Editing an antibody Fv against a bacterial glutaredoxin

The target is a glutaredoxin from a Deltaproteobacteria bacterium, a member of a family of small thiol redox proteins. The sequence used may be one domain of the protein.

Target sequence: MARVTMYTTTVCPFCMQAKRLLRERGISYEEINVETDASLRDEMISRAAGRRTVPQIFIDDAHVGGYVELRALADRGGLAHLP

Starting antibody Fv: VH: EVQLVQSGAEVKKPGASVKVSCKASGYTSTSKLTYWVRQAPGQGLEWIGEIIPSEGYINFNEKFKSRATLTVDTSTSTAYLELSSLRSEDTAVYYCARNSFFQYWGQGTLVTVSS VL: DIQMTQSPSSLSASVGDRVTITCKASQNIIKYLAWFQQKPGKAPKGLIYSASTLRSGVPSRFSGSGSGTDFTLTISSLQPEDFATYYCQQFLRAPLTFGQGTKVEIK

This is the structural model for those sequences.
């Protein structure tokens, strides 16, 4: 089971950047595309404390945020230990 | 090895602004996060905010959001914190820190706000 | 916002004692916690990152443990140079927040 979960849409530049950031570090992730599924979008919004934008990223069910927040976490060294 | 060298101590009057610099030596990447912390005399550490200039990312402790500005000059590898509308409770040592694992800290800049 | 609560606020101990400092997060921060040491008049110095990873050059008497909300810094055999104030900090999500600090005094 992947420790990282990312909510996305199909055409999403920040989602692509987040995926590239994780791939460059060899970190696996589960992608949940919410583009055509209102229940998945509602799930994302609920877990992300009301945020409606993509991507929304979680590690072990803890909310990180979108791409820039993931990049900030990476710059702090927070991704060094993920499989 | 990276060293962060901050600008010298400042004495300011209430209502003025201060701009503290933090220059990285031995490290030229400006794409990485820089964050700022302050410590009032006898008090704990207080995070002010952080910046990743290449991403257009700036985030602040809400306490400072209306008065603080973070910038980076990539040509000089220098980060800046500007704090406006200074008050006596802004008297503190201001620190910058950069890079992963919280490895590099500036030496601190004492800002004293007095009439 | 994620609040960090340290205990104790201060302690006194003898050289050779085992010292334990705790830090509690108001929310699950997984292992995104760092410990810092600060001596009077100096910038903070990183000791431990990601809850348990010792930073290069830090003596092995320092260790960190915990995950989720409850974290511990341990000094297995206190030395005179360990007189300092210790801070935890969560770095999962901005605003980054520190504990209030624990002052360790050597008897």
């Amino acid at each position: 089971m992947a420790r990282v979960t990312m909510y996305t849409t199909t055409v999403c530049p920040f989602c692509m950047q987040a995926k590239r950031l994780l791939r460059e570090r060899g970190i696996s992730y589960e992608e949940i595309n919410v583009e055509t599924d209102a229940s998945l979008r509602d799930e994302m919004i609920s877990r992300a404390a009301g945020r409606r934008t993509v991507p929304q990223i979680f590690i072990d069910d803890a909310h990180v945020g979108g791409y820039v927040e993931l990049r900030a976490l990476a710059d702090r060294g927070g991704l060094a230990h993920l499989p | 090895e990276v060293q962060l060298v901050q600008s010298g101590a400042e004495v300011k009057k209430p209502g003025a602004s201060v701009k503290v610099s933090c220059k990285a030596s031995g490290y030229t990447s400006t794409s990485k996060l820089t964050y700022w912390v302050r410590q009032a005399p006898g008090q704990g550490l207080e995070w002010i905010g952080e910046i990743i200039p290449s991403e257009g990312y700036i985030n602040f402790n809400e306490k400072f959001k209306s008065r603080a500005t973070l910038t980076v000059d990539t040509s000089t590898s220098t980060a800046y914190l500007e704090l406006s509308s200074l008050r006596s409770e802004d008297t503190a040592v201001y620190y910058c820190a950069r890079n992963s694992f919280f490895q590099y800290w500036g030496q601190g800049t004492l800002v004293t706000v007095s009439s | 916002d994620i609040q960090m609560t340290q205990s104790p606020s201060s302690l006194s101990a003898s050289v050779g004692d085992r010292v334990t400092i705790t830090c509690k997060a108001s929310q699950n921060i997984i292992k995104y916690l760092a410990w810092f040491q600060q001596k009077p008049g100096k910038a903070p110095k990183g000791l431990i990152y990601s809850a348990s990873t010792l930073r290069s050059g830090v003596p092995s008497r320092f260790s960190g443990s915990g995950s989720g909300t409850d974290f511990t810094l341990t000094i297995s055999s206190l030395q005179p140079e360990d007189f300092a104030t210790y801070y935890c900090q969560q770095f999962l999500r901005a605003p980054l927040t520190f504990g209030q600090g624990t002052k360790v005094e050597i008897k």

The site centres on the target helix running from Tyr67 to Arg76, with strand residues Ile59 and Ala62 to Val64 beside it and the C-terminal loop following it. At the start, the heavy chain variable domain (VH) lies mainly along the helix, while the light chain variable domain (VL) faces the helix end, the strands and the loop. Binder residues carry the label VH or VL, and unlabelled residues belong to the target. Numbering is sequential along each chain, with no antibody scheme applied.

Every structure and binding effect here is computed, and none is measured. Each mutant is compared with the parent, meaning the best design so far.

1. Aspartate in place of VH Ser31, in CDR-H1: predicted to be a better binder. Both residues hydrogen bond to Arg71 through their backbone, so the contacts do not explain the gain. A reasonable inference is that a negative charge is welcome near this arginine, even though no salt bridge appears. The mutant becomes the parent.

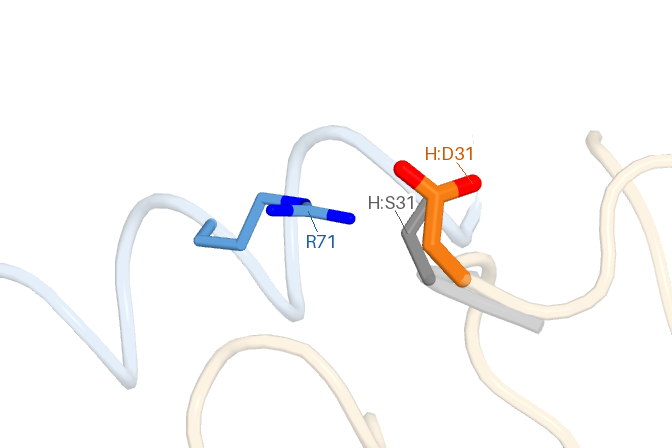
Aspartate in place of VH Ser31 beside target Arg71, with the old side chain in gray, the new one in orange and target residues in blue. In every panel, a dashed line is a polar contact in that particular model; the text follows the consensus of the predictions, so the two can differ.

2. The mutant with tyrosine in place of VH Leu33, in CDR-H1, is expected to bind far more weakly than the parent. Leucine rests against Ala72 and Asp75 and makes a backbone hydrogen bond to Asp75. Tyrosine reaches the same residues and also bonds to Asp75, but VH Asp31 and VH Ile52 both lose hold of Arg71. The larger ring may push the neighbouring loops off the helix, and new contacts elsewhere do not compensate. Leucine stays.

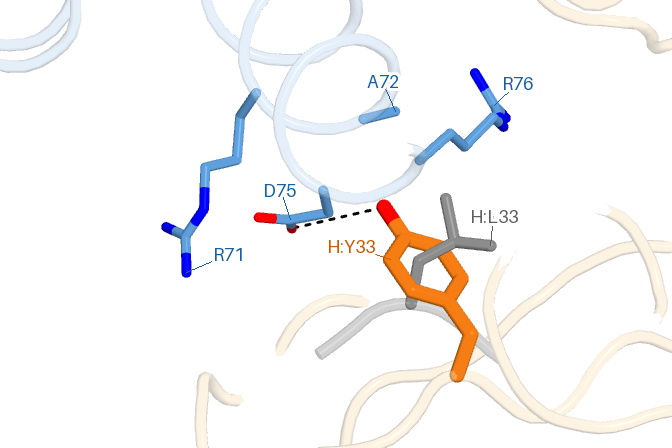
Tyrosine in place of VH Leu33, with target Arg71, Ala72, Asp75 and Arg76.

3. All told, the mutant with tryptophan in place of VH Tyr57, in CDR-H2, is predicted to bind more weakly. Tyrosine covers Val68 and Ala72, a turn apart on the helix. Tryptophan keeps Val68 but trades Ala72 for Phe14, and VH Ser54 picks up a hydrogen bond to Arg71. Covering the small nonpolar patch at Ala72 seems to be worth more than either addition. The edit is dropped.

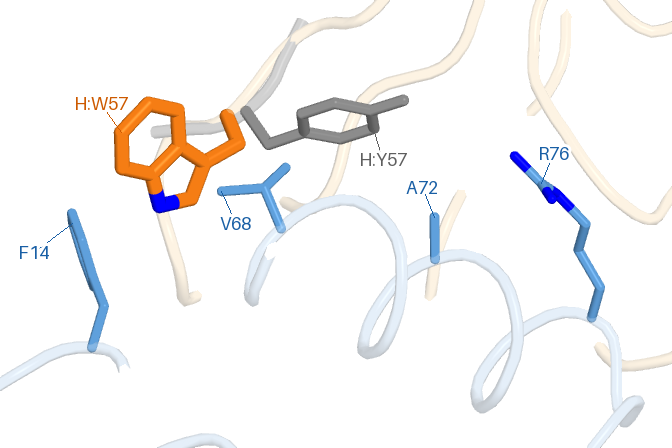
Tryptophan in place of VH Tyr57, with target Phe14, Val68, Ala72 and Arg76.

4. With isoleucine in place of VH Leu33, the modelled complex holds about as well as before. Isoleucine reproduces the packing against Ala72 and Asp75 and the backbone bond to Asp75. Nearby, VH Tyr35 meets Arg76 as VH Phe102 leaves it. Read alongside the tyrosine mutant, this suggests that the position suits a medium aliphatic side chain and tolerates a change in branching. The parent is unchanged.

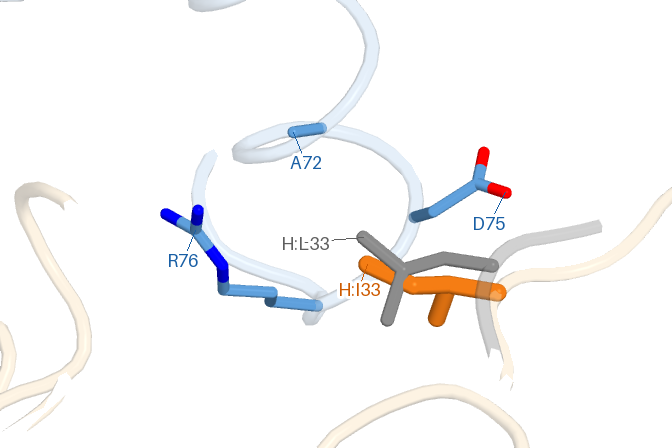
Isoleucine in place of VH Leu33, with target Ala72, Asp75 and Arg76.

5. Tyrosine in place of VH Glu50, in CDR-H2, together with glutamate in place of VH Phe102, in CDR-H3: predicted to be a worse binder. In the parent, VH Glu50 forms a salt bridge with Arg76 while VH Phe102 lies against the same arginine. The new tyrosine touches Ala72 instead, and the new glutamate finds no lasting partner, so the relocated charge does not rebuild the bridge. Losing these contacts with Arg76 is the likely cost, though it cannot be divided between the edits. Neither is kept.

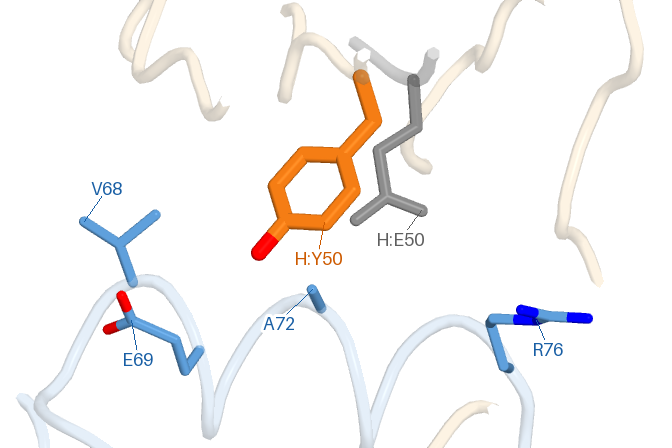
Tyrosine in place of VH Glu50, with target Val68, Glu69, Ala72 and Arg76.

6. The mutant with phenylalanine in place of VL Tyr32, in CDR-L1, is expected to bind more strongly than the parent. Removing the hydroxyl sacrifices a hydrogen bond to the backbone of Gly78, but the ring keeps its contact with Leu73 and Gly78 and now reaches Ile59. VL Phe91 also meets Leu73, and VL Tyr49 engages His81. A plain ring probably settles better into this nonpolar patch, where a hydroxyl must shed water to make its bond. This mutant is the new parent.

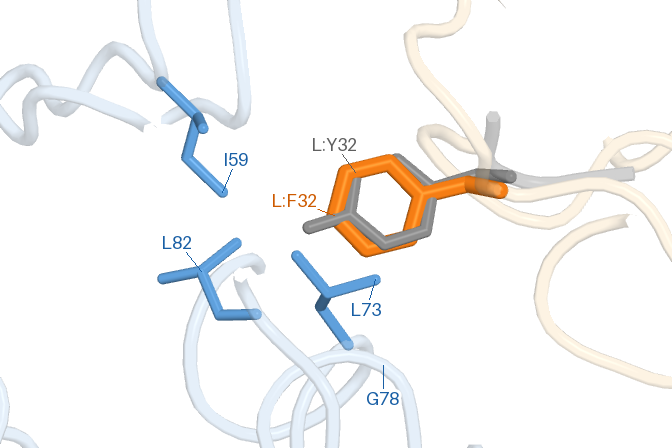
Phenylalanine in place of VL Tyr32, with target Ile59, Leu73, Gly78 and Leu82.

7. Tyrosine in place of VH Phe102 and histidine in place of VL Leu92, in CDR-L3, give a mutant predicted, all told, to bind far more weakly. Both original residues engage Arg76, the phenylalanine by packing and the leucine through a backbone hydrogen bond. The tyrosine makes no persistent contact, and the histidine only grazes Ala62 and His63. VL Ile30 also slips off Ile59. A looser grip on Arg76 is again a plausible cause, but either edit could be responsible. Both are discarded.

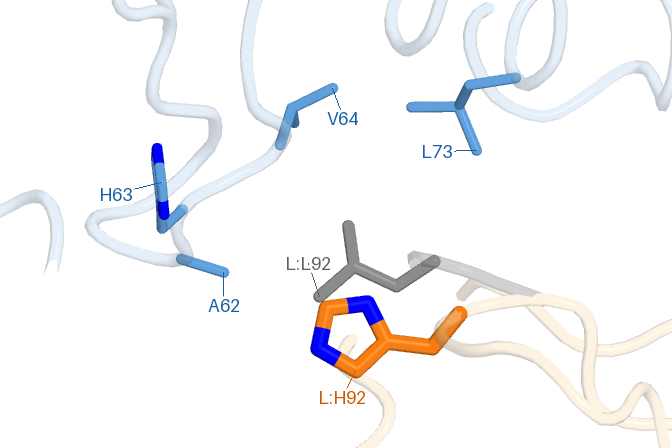
Histidine in place of VL Leu92, with target Ala62, His63, Val64 and Leu73.

8. With serine in place of VH Glu50 and valine in place of VL Leu92, the complex is predicted to weaken greatly. The mutant cannot be placed on the target with confidence, so there are no new contacts to interpret. In the parent both positions bond to Arg76, and serine lacks the charge needed for the salt bridge. That may contribute, but the explanation is tentative and the edits are not separated. The parent stands.

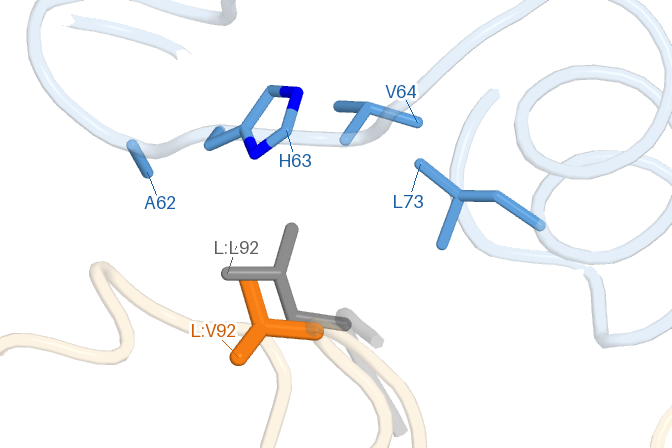
Valine in place of VL Leu92, laid onto the parent's pose, with target Ala62, His63, Val64 and Leu73.

9. Valine in place of VH Tyr57: computed to be a worse binder. The short side chain still touches Val68 but no longer reaches Ala72. Backbone hydrogen bonds also disappear, from VH Asp31 to Arg71 and from VH Leu33 and VH Ser100 to Asp75. A larger and a smaller replacement have now each uncovered Ala72, which suggests that tyrosine has the shape to span this stretch of helix. Tyrosine stays.

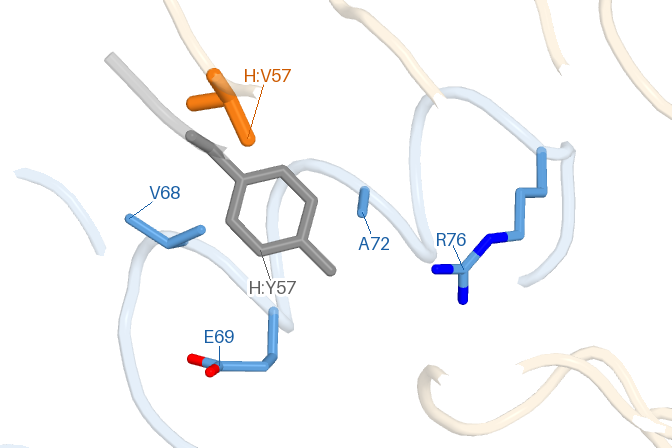
Valine in place of VH Tyr57, with target Val68, Glu69, Ala72 and Arg76.

10. The mutant with leucine in place of VL Phe91, in CDR-L3, is predicted to show much weaker binding than the parent. Phenylalanine lies against both Leu73 and Arg76 and bonds to Arg76 through its backbone. Leucine preserves the Arg76 contacts but falls short of Leu73, and VL Ile30 loses Ile59. Being hydrophobic is apparently not enough here, and the reach and flat face of the ring seem to matter. The edit is not kept.

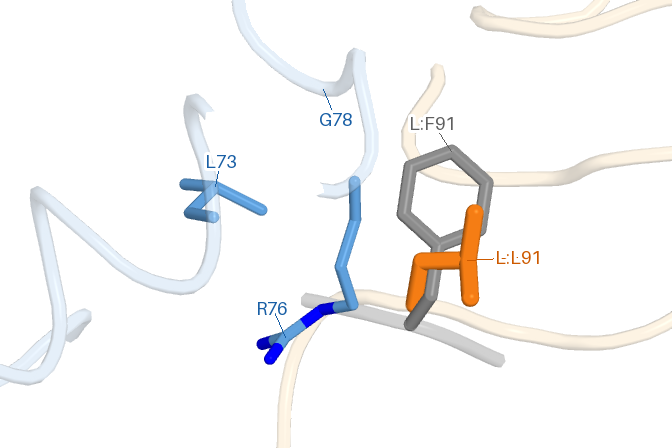
Leucine in place of VL Phe91, with target Leu73, Arg76 and Gly78.

11. All told, glutamine in place of VH Glu55, in CDR-H2, combined with valine in place of VL Tyr49, in the framework, is predicted to weaken binding. The glutamate hydrogen bonds to Tyr67, forms a salt bridge with Arg71 and nestles against both. Glutamine, similar in size but neutral, merely brushes them. Valine likewise gives up the tyrosine's hydrogen bond and packing with His81. The lost salt bridge is a natural suspect, but both edges of the interface change at once. Neither edit goes forward.

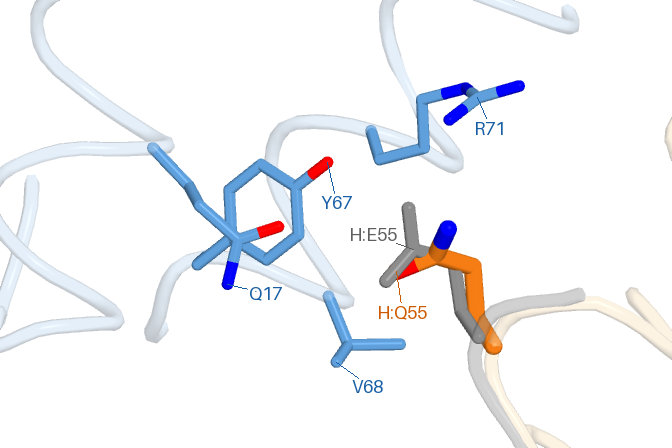
Glutamine in place of VH Glu55, with target Gln17, Tyr67, Val68 and Arg71.

12. With glutamate in place of VH Asn99, in CDR-H3, the computed complex is about as strong as before. Both side chains make only glancing contact with Asp75, which may be why the added negative charge carries no evident penalty. An unfavorable approach of VH Lys32 to Arg71 disappears, without a clear benefit. The parent remains as it is.

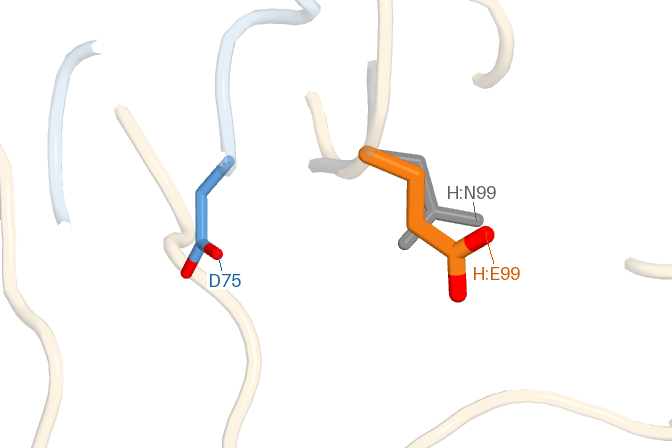
Glutamate in place of VH Asn99, with target Asp75.

13. Phenylalanine in place of VL Arg93, in CDR-L3: predicted to be a neutral change. Arginine hydrogen bonds to the backbone of His63, whereas phenylalanine leans on Ala62. Around it, VL Ile30 loses Ala62 and VL Phe32 shifts from Gly78 to Leu79. The gains and losses appear to balance, so the arginine's bond looks replaceable. The edit is not carried forward.

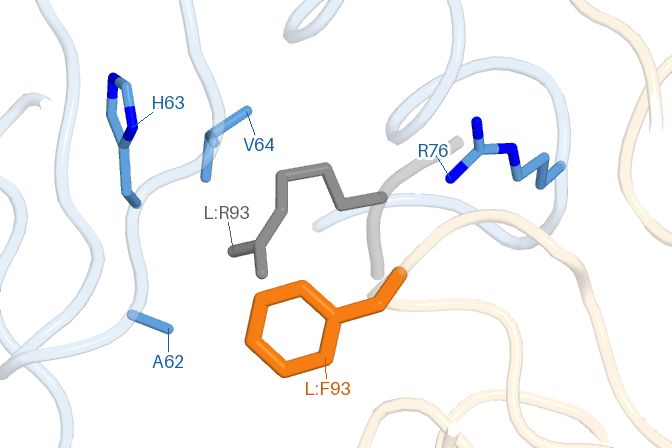
Phenylalanine in place of VL Arg93, with target Ala62, His63, Val64 and Arg76.

14. The mutant with glutamate in place of VH Asn99 and asparagine in place of VL Lys31, in CDR-L1, is expected to bind more strongly than the parent. The glutamate again only skims Asp75. The lysine has no stable partner, but the shorter asparagine hydrogen bonds to the backbone of His81. VL Ile30 gains Pro83, VL Ser50 gains His81 and VL Phe91 gains Gly78, although VL Tyr49 loses its bond to His81. Since the glutamate alone is neutral on this same parent, the asparagine probably supplies the gain by securing the target's tail, though the two could cooperate. Both edits pass into the new parent.

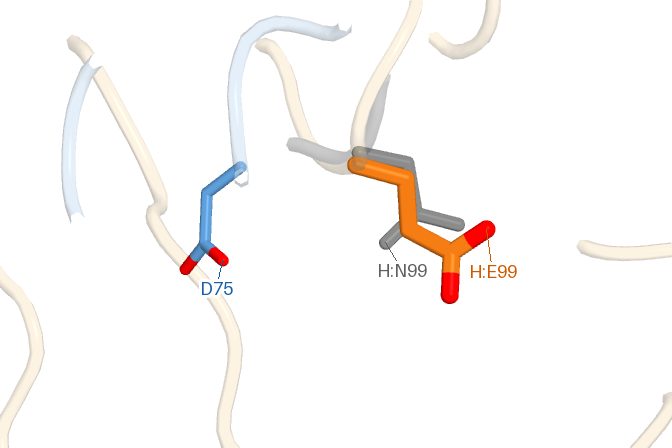
Glutamate in place of VH Asn99, with target Asp75.

15. Glutamate in place of VL Phe91 and isoleucine in place of VL Arg93 yield a mutant expected, all told, to bind far more weakly. Glutamate keeps the packing and backbone bond with Arg76 but forms no salt bridge, and it abandons Leu73 and Gly78. Isoleucine loses the bond to His63, and neighbouring VL Leu92 loses its bond to Arg76. The earlier single edits point toward the missing ring as the main cost, although isoleucine is not tested alone. Both edits are dropped.

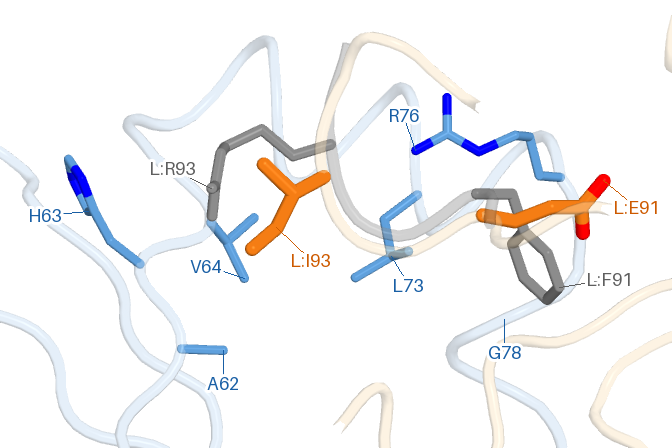
Glutamate in place of VL Phe91 and isoleucine in place of VL Arg93, with target Ala62, His63, Val64, Leu73, Arg76 and Gly78.

16. Owing to tyrosine in place of VL Leu92, the complex is predicted to weaken sharply. Locally, tyrosine keeps the backbone bond to Arg76 and adds a hydrogen bond to the backbone of His63. The losses fall in CDR-L1, where VL Ile30 leaves Pro83, VL Asn31 leaves His81 and VL Phe32 leaves Ile59. Leucine's shape may support the placement of the light chain loops, which would also fit the poor predictions for the pairs containing histidine or valine here. Leucine stays.

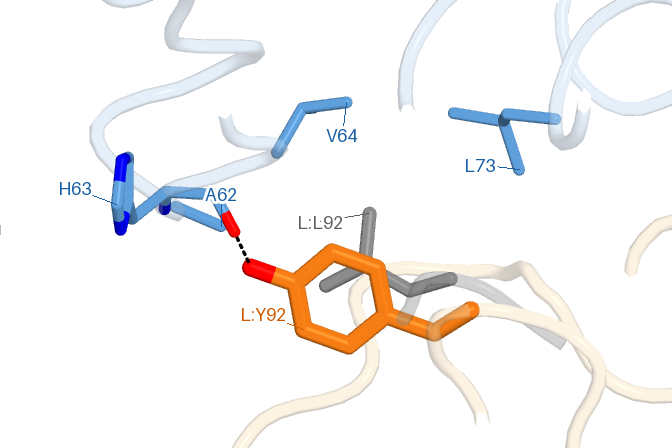
Tyrosine in place of VL Leu92, with target Ala62, His63, Val64 and Leu73.

The best design overall is mutant 14, which differs from the start by VH Asp31, VH Glu99, VL Asn31 and VL Phe32. It is predicted to bind far better than the starting design, with a confidently modelled interface.

Final sequence: VH: EVQLVQSGAEVKKPGASVKVSCKASGYTSTDKLTYWVRQAPGQGLEWIGEIIPSEGYINFNEKFKSRATLTVDTSTSTAYLELSSLRSEDTAVYYCARESFFQYWGQGTLVTVSS VL: DIQMTQSPSSLSASVGDRVTITCKASQNIINFLAWFQQKPGKAPKGLIYSASTLRSGVPSRFSGSGSGTDFTLTISSLQPEDFATYYCQQFLRAPLTFGQGTKVEIK

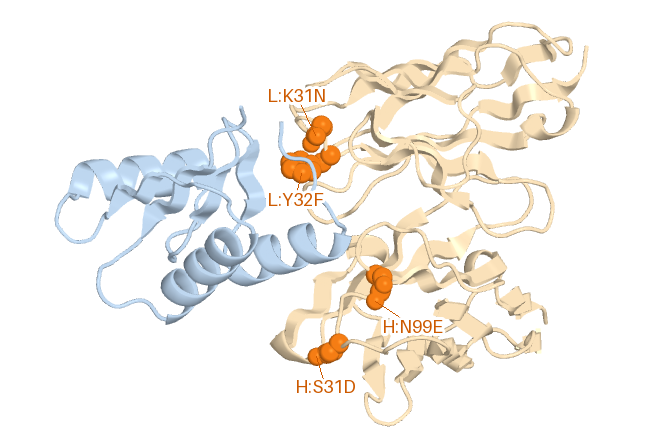
The whole final complex, with the target in pale blue, the binder in pale orange and the side chains that differ from the start as orange spheres.

The predictions favor a binder that surrounds Arg76, with a salt bridge from VH Glu50, packing from VH Phe102, VL Phe91 and VL Leu96, and backbone bonds from VL Phe91 and VL Leu92. Along the helix, they favor acidic residues near Arg71 at VH 31 and VH 55, leucine or isoleucine at VH 33, and tyrosine at VH 57 across Val68 and Ala72. The support for the two glutamates and VH Phe102 comes from paired edits and is less certain.

On the light chain side, the predictions favor phenylalanines at VL 32 and VL 91 over the nonpolar patch around Leu73, leucine at VL 92, and asparagine at VL 31 to meet the backbone of His81. VL 93 and VH 99 allow some variation. The predictions argue against bulky rings at VH 33 or VL 92, a larger or smaller residue at VH 57, removing the ring at VL 91, and adding a hydrogen bond at the expense of the surrounding packing.